The starting design is a 76-residue minibinder aimed at a gluconate 2-dehydrogenase subunit 3 family protein from Alphaproteobacteria.

Target: MTNPPMTDTQMTILSGAMDRLVPPIDDLPGAGAMGLAPEVDSLARRHAPYHHAVVIFIEKLASTWSAGLLPAQQDALLRDLEAADGAAFNAVLELVYLAYYSEPRVHRRVGWRGGPLQPEGFPLAPFDPAILQATRQRKPFWRQT

Starting binder: MIDELVEILGDSEPLIDLMIDRLARALKGKIPFPSVTSLPLRILRKVFKRRRFSPEARKKFKKVLEEFGIEEEEEE

Backbone model:
């Protein structure tokens, strides 16, 4: 049995909920804003009980979650879901945490502070002279519009 | 998935520090979801039970527990 892919609407609901569960801290975005909902889906599909929990989680929010909700209303919906199905809520929260704490952007932020300089996070491109030229030419030449 | 999280955190004191910071901020902001405090508590307790880390990480976790009246587990 293959499980159908999430729709864009389902991904939007999951992503919005993830930002309530793991909100921004300092210069790290919330888990939803980091774009981790697809990773949560991918992790869940490796374990049928966790995927089932994600389906339940999204289905229970789908009838009541709308873009017009205030943060307090979103929190109230999530608290009601937690109370109604704590097992599904906790399974989704585990997936969100696993995706978040496995995310390379999170590792680079915290690991950079904990160790010597790492070359992996260099914003300076190796195209120093080409960057200046590419700024003027990047659209008509190598981008093939 | 808790055991996978414990393994990930057990290899990185900076990630443990981040989870402690998030737990403390959640406790300060009045927790809207009991699971958002109980899950990281459960994970961090397993991390510190299975591994030895710097005194600073352990002290930071203890300070958060004391500040918010949370009991440490006795098998520690």
């Amino acid at each position: 049995m293959t499980n159908p892919p999430m729709t864009d609407t389902q991904m939007t609901i999951l992503s919005g909920a993830m930002d309530r569960l793991v909100p921004p801290i300092d210069d790290l975005p919330g888990a939803g804003a980091m774009g981790l909902a697809p990773e949560v889906d991918s992790l869940a599909r490796r374990h049928a009980p966790y995927h089932h929990a994600v389906v339940i989680f999204i289905e229970k929010l789908a009838s009541t979650w709308s873009a017009g909700l205030l943060p307090a209303q979103q929190d109230a919906l999530l608290r009601d879901l937690e109370a109604a199905d704590g097992a599904a809520f906790n399974a989704v929260l585990e997936l969100v945490y696993l995706a978040y704490y496995s995310e390379p952007r999170v590792h680079r932020r915290v690991g950079w502070r904990g160790g010597p300089l790492q070359p992996e996070g260099f914003p300076l491109a190796p195209f120093d002279p080409a960057i200046l030229q590419a700024t003027r030419q990047r659209k008509p030449f190598w981008r093939q519009t | 998935m808790i055991d996978e999280l414990v393994e990930i955190l057990g290899d990185s004191e900076p990630l443990i520090d981040l989870m402690i910071d998030r737990l403390a901020r959640a406790l300060k902001g009045k927790i809207p979801f009991p699971s958002v405090t109980s899950l990281p508590l459960r994970i961090l307790r397993k991390v510190f039970k299975r591994r030895r880390f710097s005194p600073e990480a352990r002290k930071k976790f203890k300070k958060v527990l004391e500040e918010f009246g949370i009991e440490e587990e006795e098998e520690e």

The binder's first helix lies along target E94, L98 and Y101, and its second runs past target I25, Y100 and V110. In the following loop, binder F33 sits among target R20, L21, L78 and F89, and the third helix meets target E82, N90, L93 and Y97.

All structures and outcomes here are a computer model's view of the interface, not lab results. Mutations are always in the binder, and each mutant is built on and compared with the reference, the best design so far.

## Mutant 1

What is the binding outcome of L5H/L18E?

Prediction: No meaningful shift. In helix 1, H5 gives up leucine's contact with target Y101 but hydrogen-bonds to the backbone of target E94 and L98. In helix 2, E18 keeps target Y101 and V110 but loses I25 and L28. A gain and a loss may be cancelling.

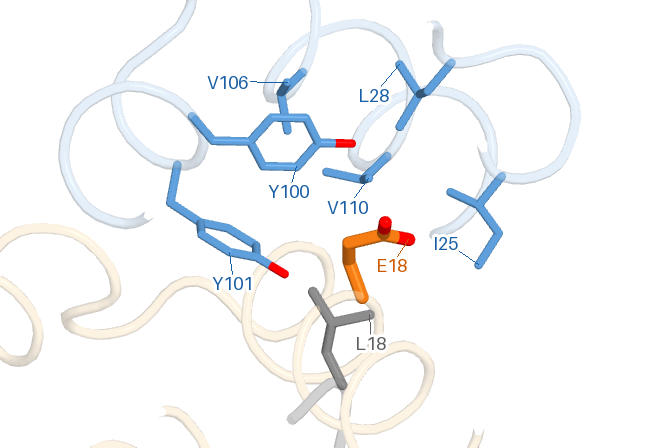
L18E near target I25, L28, Y101 and V110, with the old side chain gray, the new one orange and target residues blue. Only one of the repeated predictions is pictured each time, with dashes for its possible hydrogen bonds; the text goes by what most predictions agree on, which may be fewer bonds.

## Mutant 2

Does L5F/L39Q improve binding to the target?

Prediction: No, it is a regression. F5 touches the same residues as leucine did. In helix 3, Q39 gains a hydrogen bond to target N90 but leaves E94 and Y97. Losing nonpolar cover on that tyrosine may hurt, as may the bulk of F5.

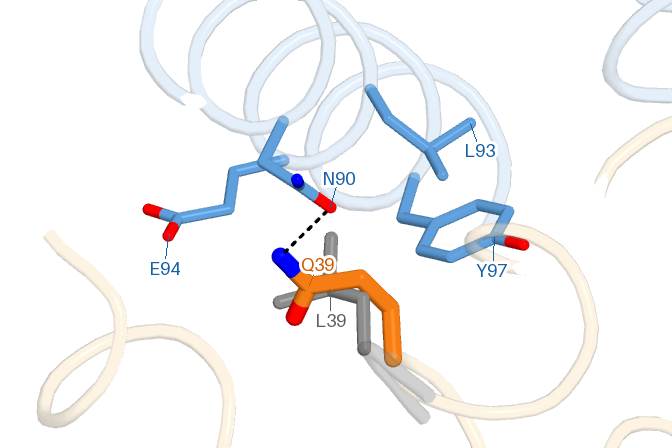
L39Q with target N90, L93, E94 and Y97.

## Mutant 3

Is L9N/S35L a stronger or weaker binder than the reference?

Prediction: Weaker. N9 still meets target Y101, though with a more polar side chain. L35 keeps its backbone hydrogen bond to target E82, but has no hydroxyl for serine's side-chain bonds to E82 and N90. Either change could be responsible.

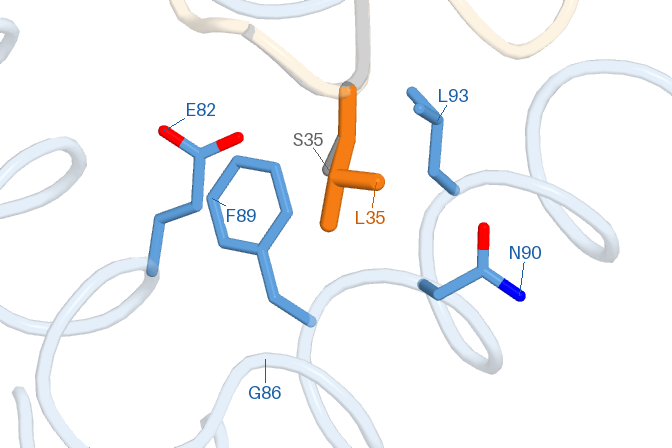
S35L near target E82, F89 and N90, with the old binder laid onto the new pose.

## Mutant 4

With L5F/L18I, is binding tightened or loosened?

Prediction: Loosened, by the look of it. F5 trades target Y101 for E94, and I18 no longer reaches target I25 or L28. E18 lost those contacts too without a net penalty, but its partner H5 made backbone hydrogen bonds that phenylalanine cannot.

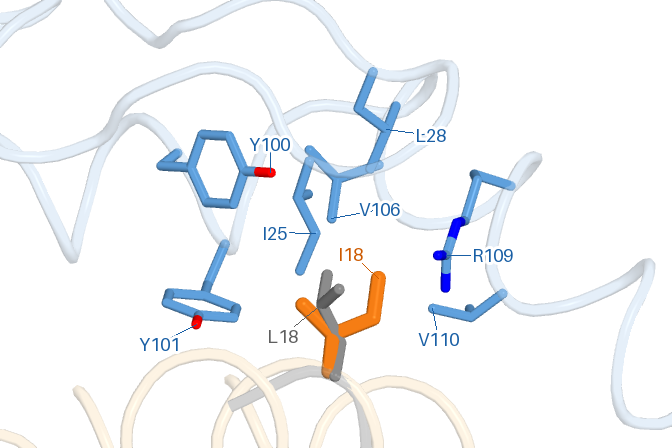
L18I with target I25, L28, Y101 and V110.

## Mutant 5

What does R22L/F68H do to binding?

Prediction: Little either way. Binder R22 hydrogen-bonds to target Y100 and the backbone of target P23. Leucine loses those bonds and the contact with target V22, yet stays against I25 and Y100, which may be enough here. Position 68, in helix 4, lies off the interface.

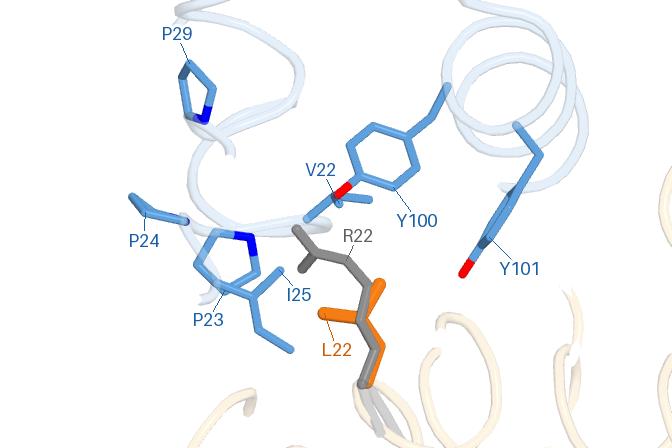
R22L with target V22, P23, I25 and Y100.

## Mutant 6

Is V36A/F53N an improvement in binding?

Prediction: Yes, an improvement. In helix 3, V36 rests on target L93, whereas A36 only grazes L93 and Y97. Loop position 53 has no lasting target contact before or after. The contacts do not explain the gain, and neither mutation can be credited alone. Both are carried forward in the new reference.

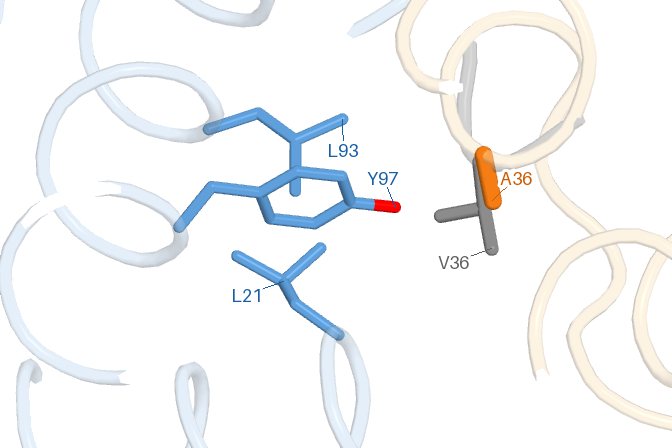
V36A with target L21, L93 and Y97.

## Mutant 7

Does E4A/P40A bind more strongly or more weakly than the reference?

Prediction: Neither, about on par. A4 still touches target L98, so the glutamate's charge seems dispensable. A40 loses proline's contact with target Y97, while a salt bridge appears between binder D21 and target R113, perhaps compensating.

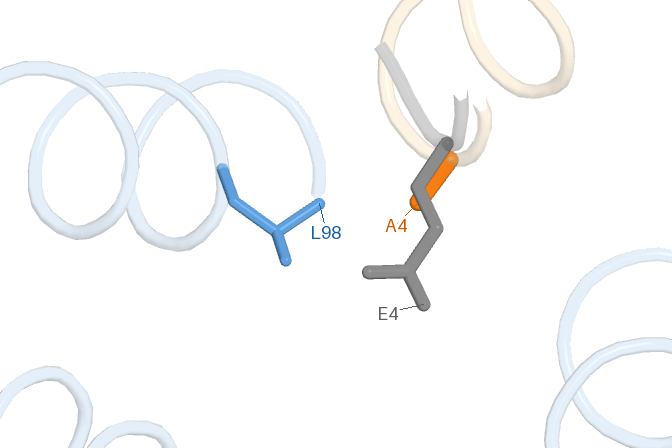
E4A beside target L98.

## Mutant 8

Does R25E/P34K tighten or loosen binding?

Prediction: Seemingly neither. Binder position 25 stays against target I25 despite the charge reversal, suggesting that the side chain's carbon stem is what counts. K34 exchanges proline's packing against target R79 and E82 for a backbone hydrogen bond to E82.

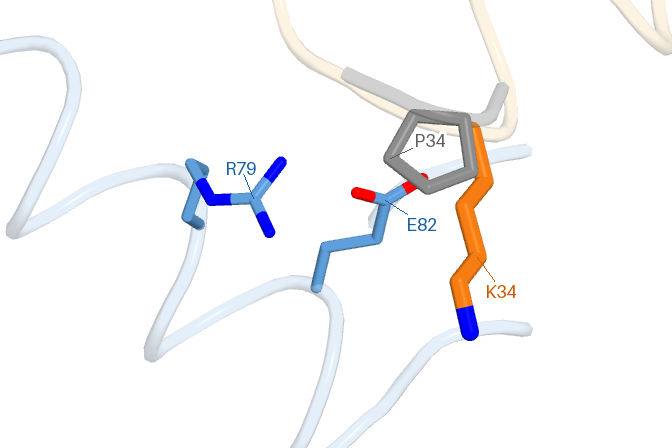
P34K with target R79 and E82.

## Mutant 9

What is the binding outcome of L39F/P40F?

Prediction: No real change. Both phenylalanines touch target Y97. F39 keeps target E94 but lets go of L93, which binder A36 now contacts. This patch appears to accept larger nonpolar groups without rewarding them.

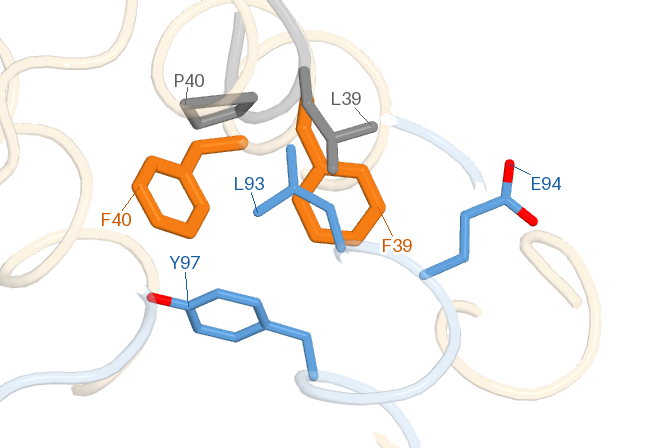
L39F and P40F with target L93, E94 and Y97.

## Mutant 10

Does R25M/E76D improve binding?

Prediction: No; binding is neither better nor worse. M25 lies against target I25, as arginine and glutamate did, again suggesting that charge matters little there. Position 76, the binder's last residue, stays clear of the target.

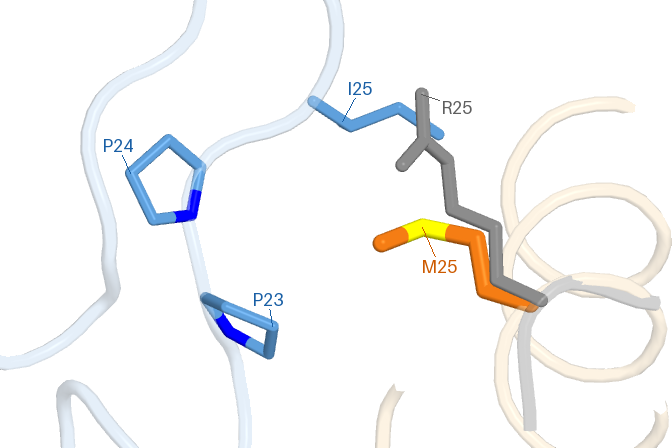
R25M with target P23, P24 and I25.

## Mutant 11

Is D21I/S35D stronger or weaker than the reference?

Prediction: Much weaker. Binder position 21 loses only a glancing contact with target I25. D35, however, loses serine's hydrogen bonds to target E82 and N90 and puts a negative charge beside E82. The pose shifts, and binder M1 loses its backbone bonds to target Y50 and E94. Charge repulsion is a likely cause, though it is not tested alone.

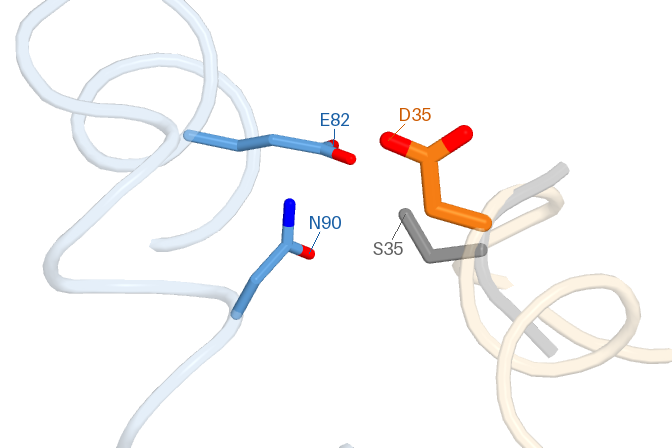
S35D near target E82 and N90, with the old binder laid onto the new pose.

## Mutant 12

With L5N/E76D, is binding tightened or loosened?

Prediction: Tightened, it appears. N5 gives up target Y101 but keeps Y97 and L98, and hydrogen-bonds to the backbone of E94 and L98, as H5 did. Binder I8 also gains contact with target S102. D76 remains off the interface and made no evident difference alongside R25M, so the compact, polar N5 is the likelier source of the gain. Both mutations join the reference.

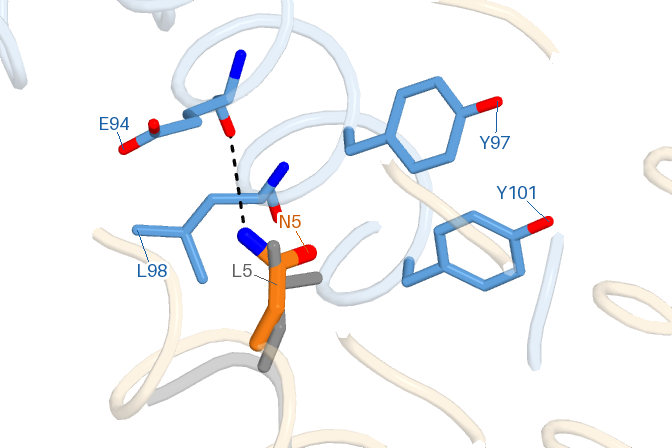
L5N with target E94, Y97, L98 and Y101.

## Mutant 13

How does D11G/R22I affect binding?

Prediction: A reduction. Loop position 11 makes no lasting target contact. I22 keeps only target I25, losing arginine's hydrogen bonds and, unlike L22 earlier, the contact with Y100. That may be the cost, although glycine could also make the loop floppier.

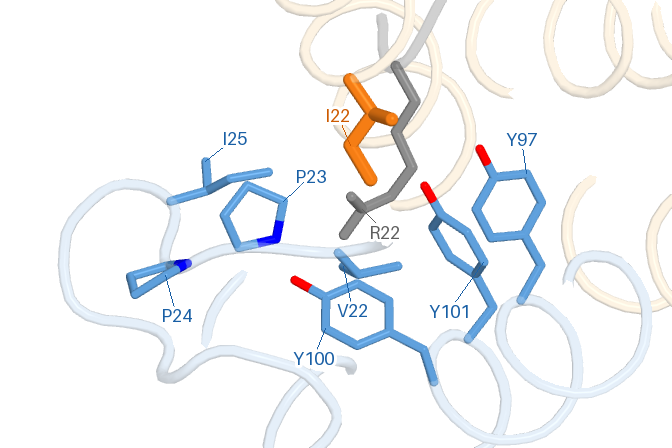
R22I with target V22, P23, I25 and Y100.

## Mutant 14

Does M19F/R22I represent an improvement in binding?

Prediction: No, a large regression. I22 again holds only target I25. F19 touches target Y97 and Y101 as methionine did, but binder N5 loses Y97. A rigid ring may fit between these tyrosines less well than a flexible chain, adding to any cost of I22.

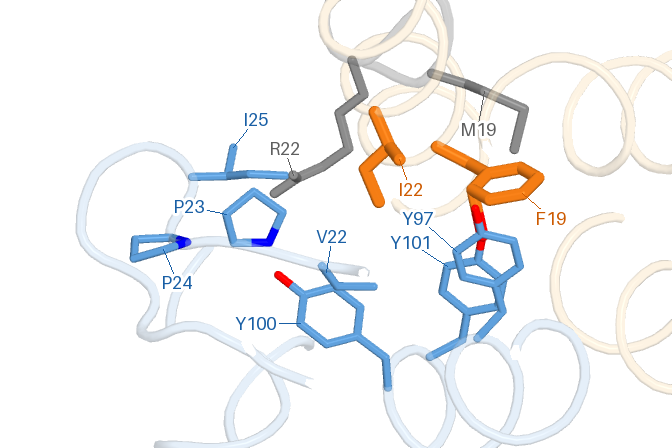
R22I and M19F with target I25, Y97, Y100 and Y101.

## Mutant 15

Is F33N/K60A a stronger or weaker binder than the reference?

Prediction: Far weaker. The model cannot place this mutant reliably, so its contacts are unknown. K60 lies off the interface in helix 4, while F33 nestles among target R20, L21, D75, L78, R79 and F89. A small polar asparagine probably cannot replace the ring in this largely nonpolar pocket.

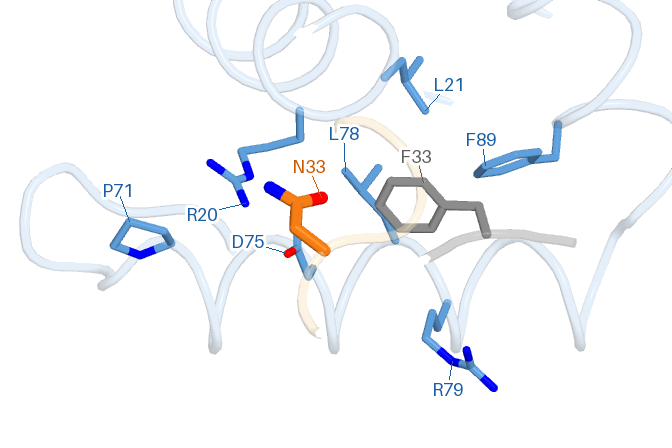
F33N near target R20, L21, L78 and F89, with the mutant laid onto the earlier design's pose.

## Mutant 16

Does L9I/P34M tighten or loosen binding?

Prediction: It loosens it greatly, leaving no dependable pose. In the reference, L9 touches target Y101 and P34 touches target E82, and these contacts do not explain so large a drop. Lysine was tolerated at 34, which casts some suspicion on the altered branching at 9, but the two are not separated.

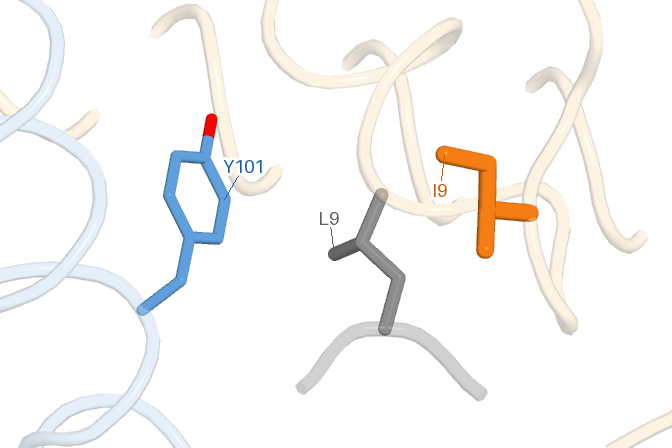
L9I beside target Y101, with the mutant laid onto the earlier design's pose.

## Mutant 17

What is the binding outcome of G10Y/F33E?

Prediction: A large reduction, again without a trustworthy pose. E33 would bring a negative charge into the phenylalanine's pocket, near target D75 and E82. G10 has no lasting target contact, though tyrosine could strain its loop. Together with F33N, this suggests that the ring is an anchor.

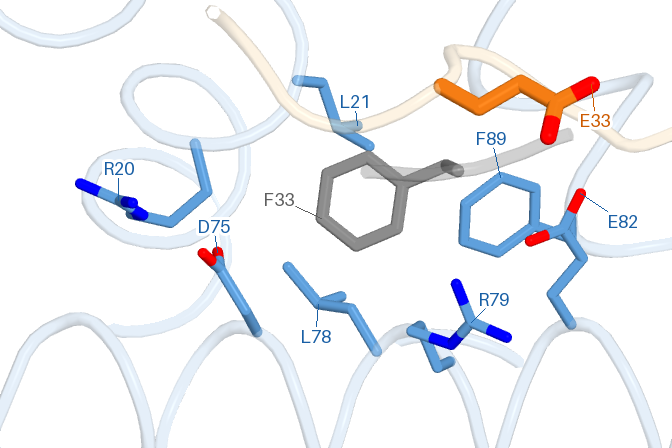
F33E near target L21, D75, L78, E82 and F89, with the mutant laid onto the earlier design's pose.

## Mutant 18

Does L18V/P32M improve binding to the target?

Prediction: No, it is much worse. The shorter V18 keeps target Y101 and picks up R109, but loses I25, L28, Y100 and V110. M32 touches target R79 but lacks proline's backbone hydrogen bond to it and contact with D75. Binder F33 also loses target R20, so both helix 2 and the loop may be less well seated.

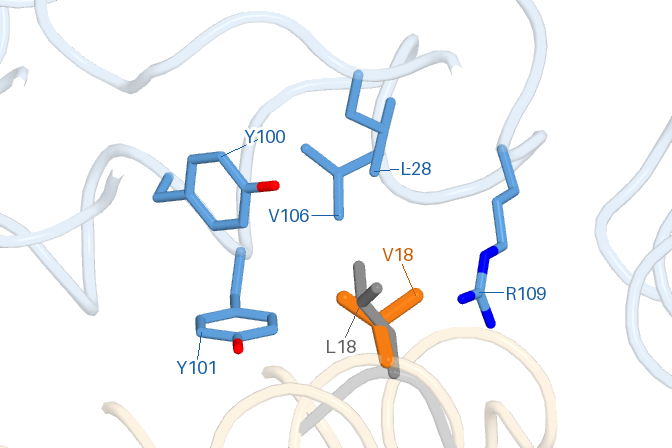
L18V near target L28, Y100, Y101 and R109, with the old binder laid onto the new pose.

## Mutant 19

Is L9Y/R22L stronger or weaker than the reference?

Prediction: Much weaker. Y9 still meets target Y101, but L22 now lies against Y97 and Y101, away from arginine's partners V22, P23, I25 and Y100. Binder N5 loses its hydrogen bonds to the target backbone. Since R22L was tolerated earlier, bulky Y9 may be displacing helix 1, alone or in combination with L22.

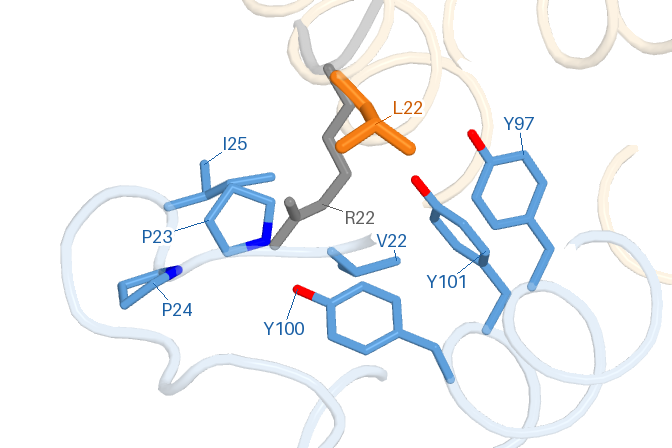
R22L with target P23, I25, Y97, Y100 and Y101.

## The resulting design

The best design is mutant 12, which carries L5N/V36A/F53N/E76D. It is predicted to bind far better than the starting design, and its interface is modelled with confidence.

Final binder: MIDENVEILGDSEPLIDLMIDRLARALKGKIPFPSATSLPLRILRKVFKRRRNSPEARKKFKKVLEEFGIEEEEED

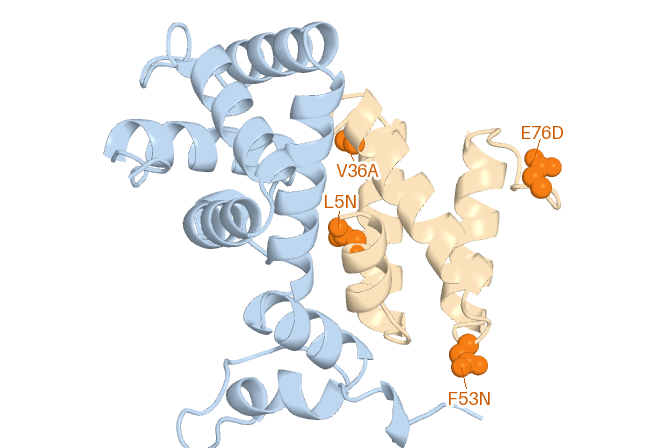
The final complex, with the target pale blue, the binder pale orange and the side chains that differ from the start as orange spheres.

## What this target wants

Because the mutations come in pairs, each positional preference is an inference. The predictions favor an aromatic ring at binder position 33, in the pocket around target L21, L78 and F89, and disfavor polar or acidic replacements. Beside it, they favor P32, whose backbone bonds to target R79, and S35, whose small hydroxyl bonds to target E82 and N90. Avoid bulk at 35, and especially negative charge.

In helix 1, they favor a compact hydrogen-bonding residue at 5, best seen with asparagine, directed at the backbone of target E94 and L98. Phenylalanine there appears only in weaker mutants, as does every replacement for L9, which lies against target Y101.

In helix 2, they favor L18 for its reach from target I25 and L28 to V110, flexible M19 beside target Y97 and Y101, and R22 for its bonds to target P23 and Y100. Glutamate at 18 and leucine at 22 are each tolerated in one pairing, but the beta-branched residues tried at these positions are best avoided.

In helix 3, a nonpolar residue at 39 suits target Y97, and alanine suffices at 36. Binder positions 4, 25 and 40 look permissive, with no predicted gain from the changes tried there.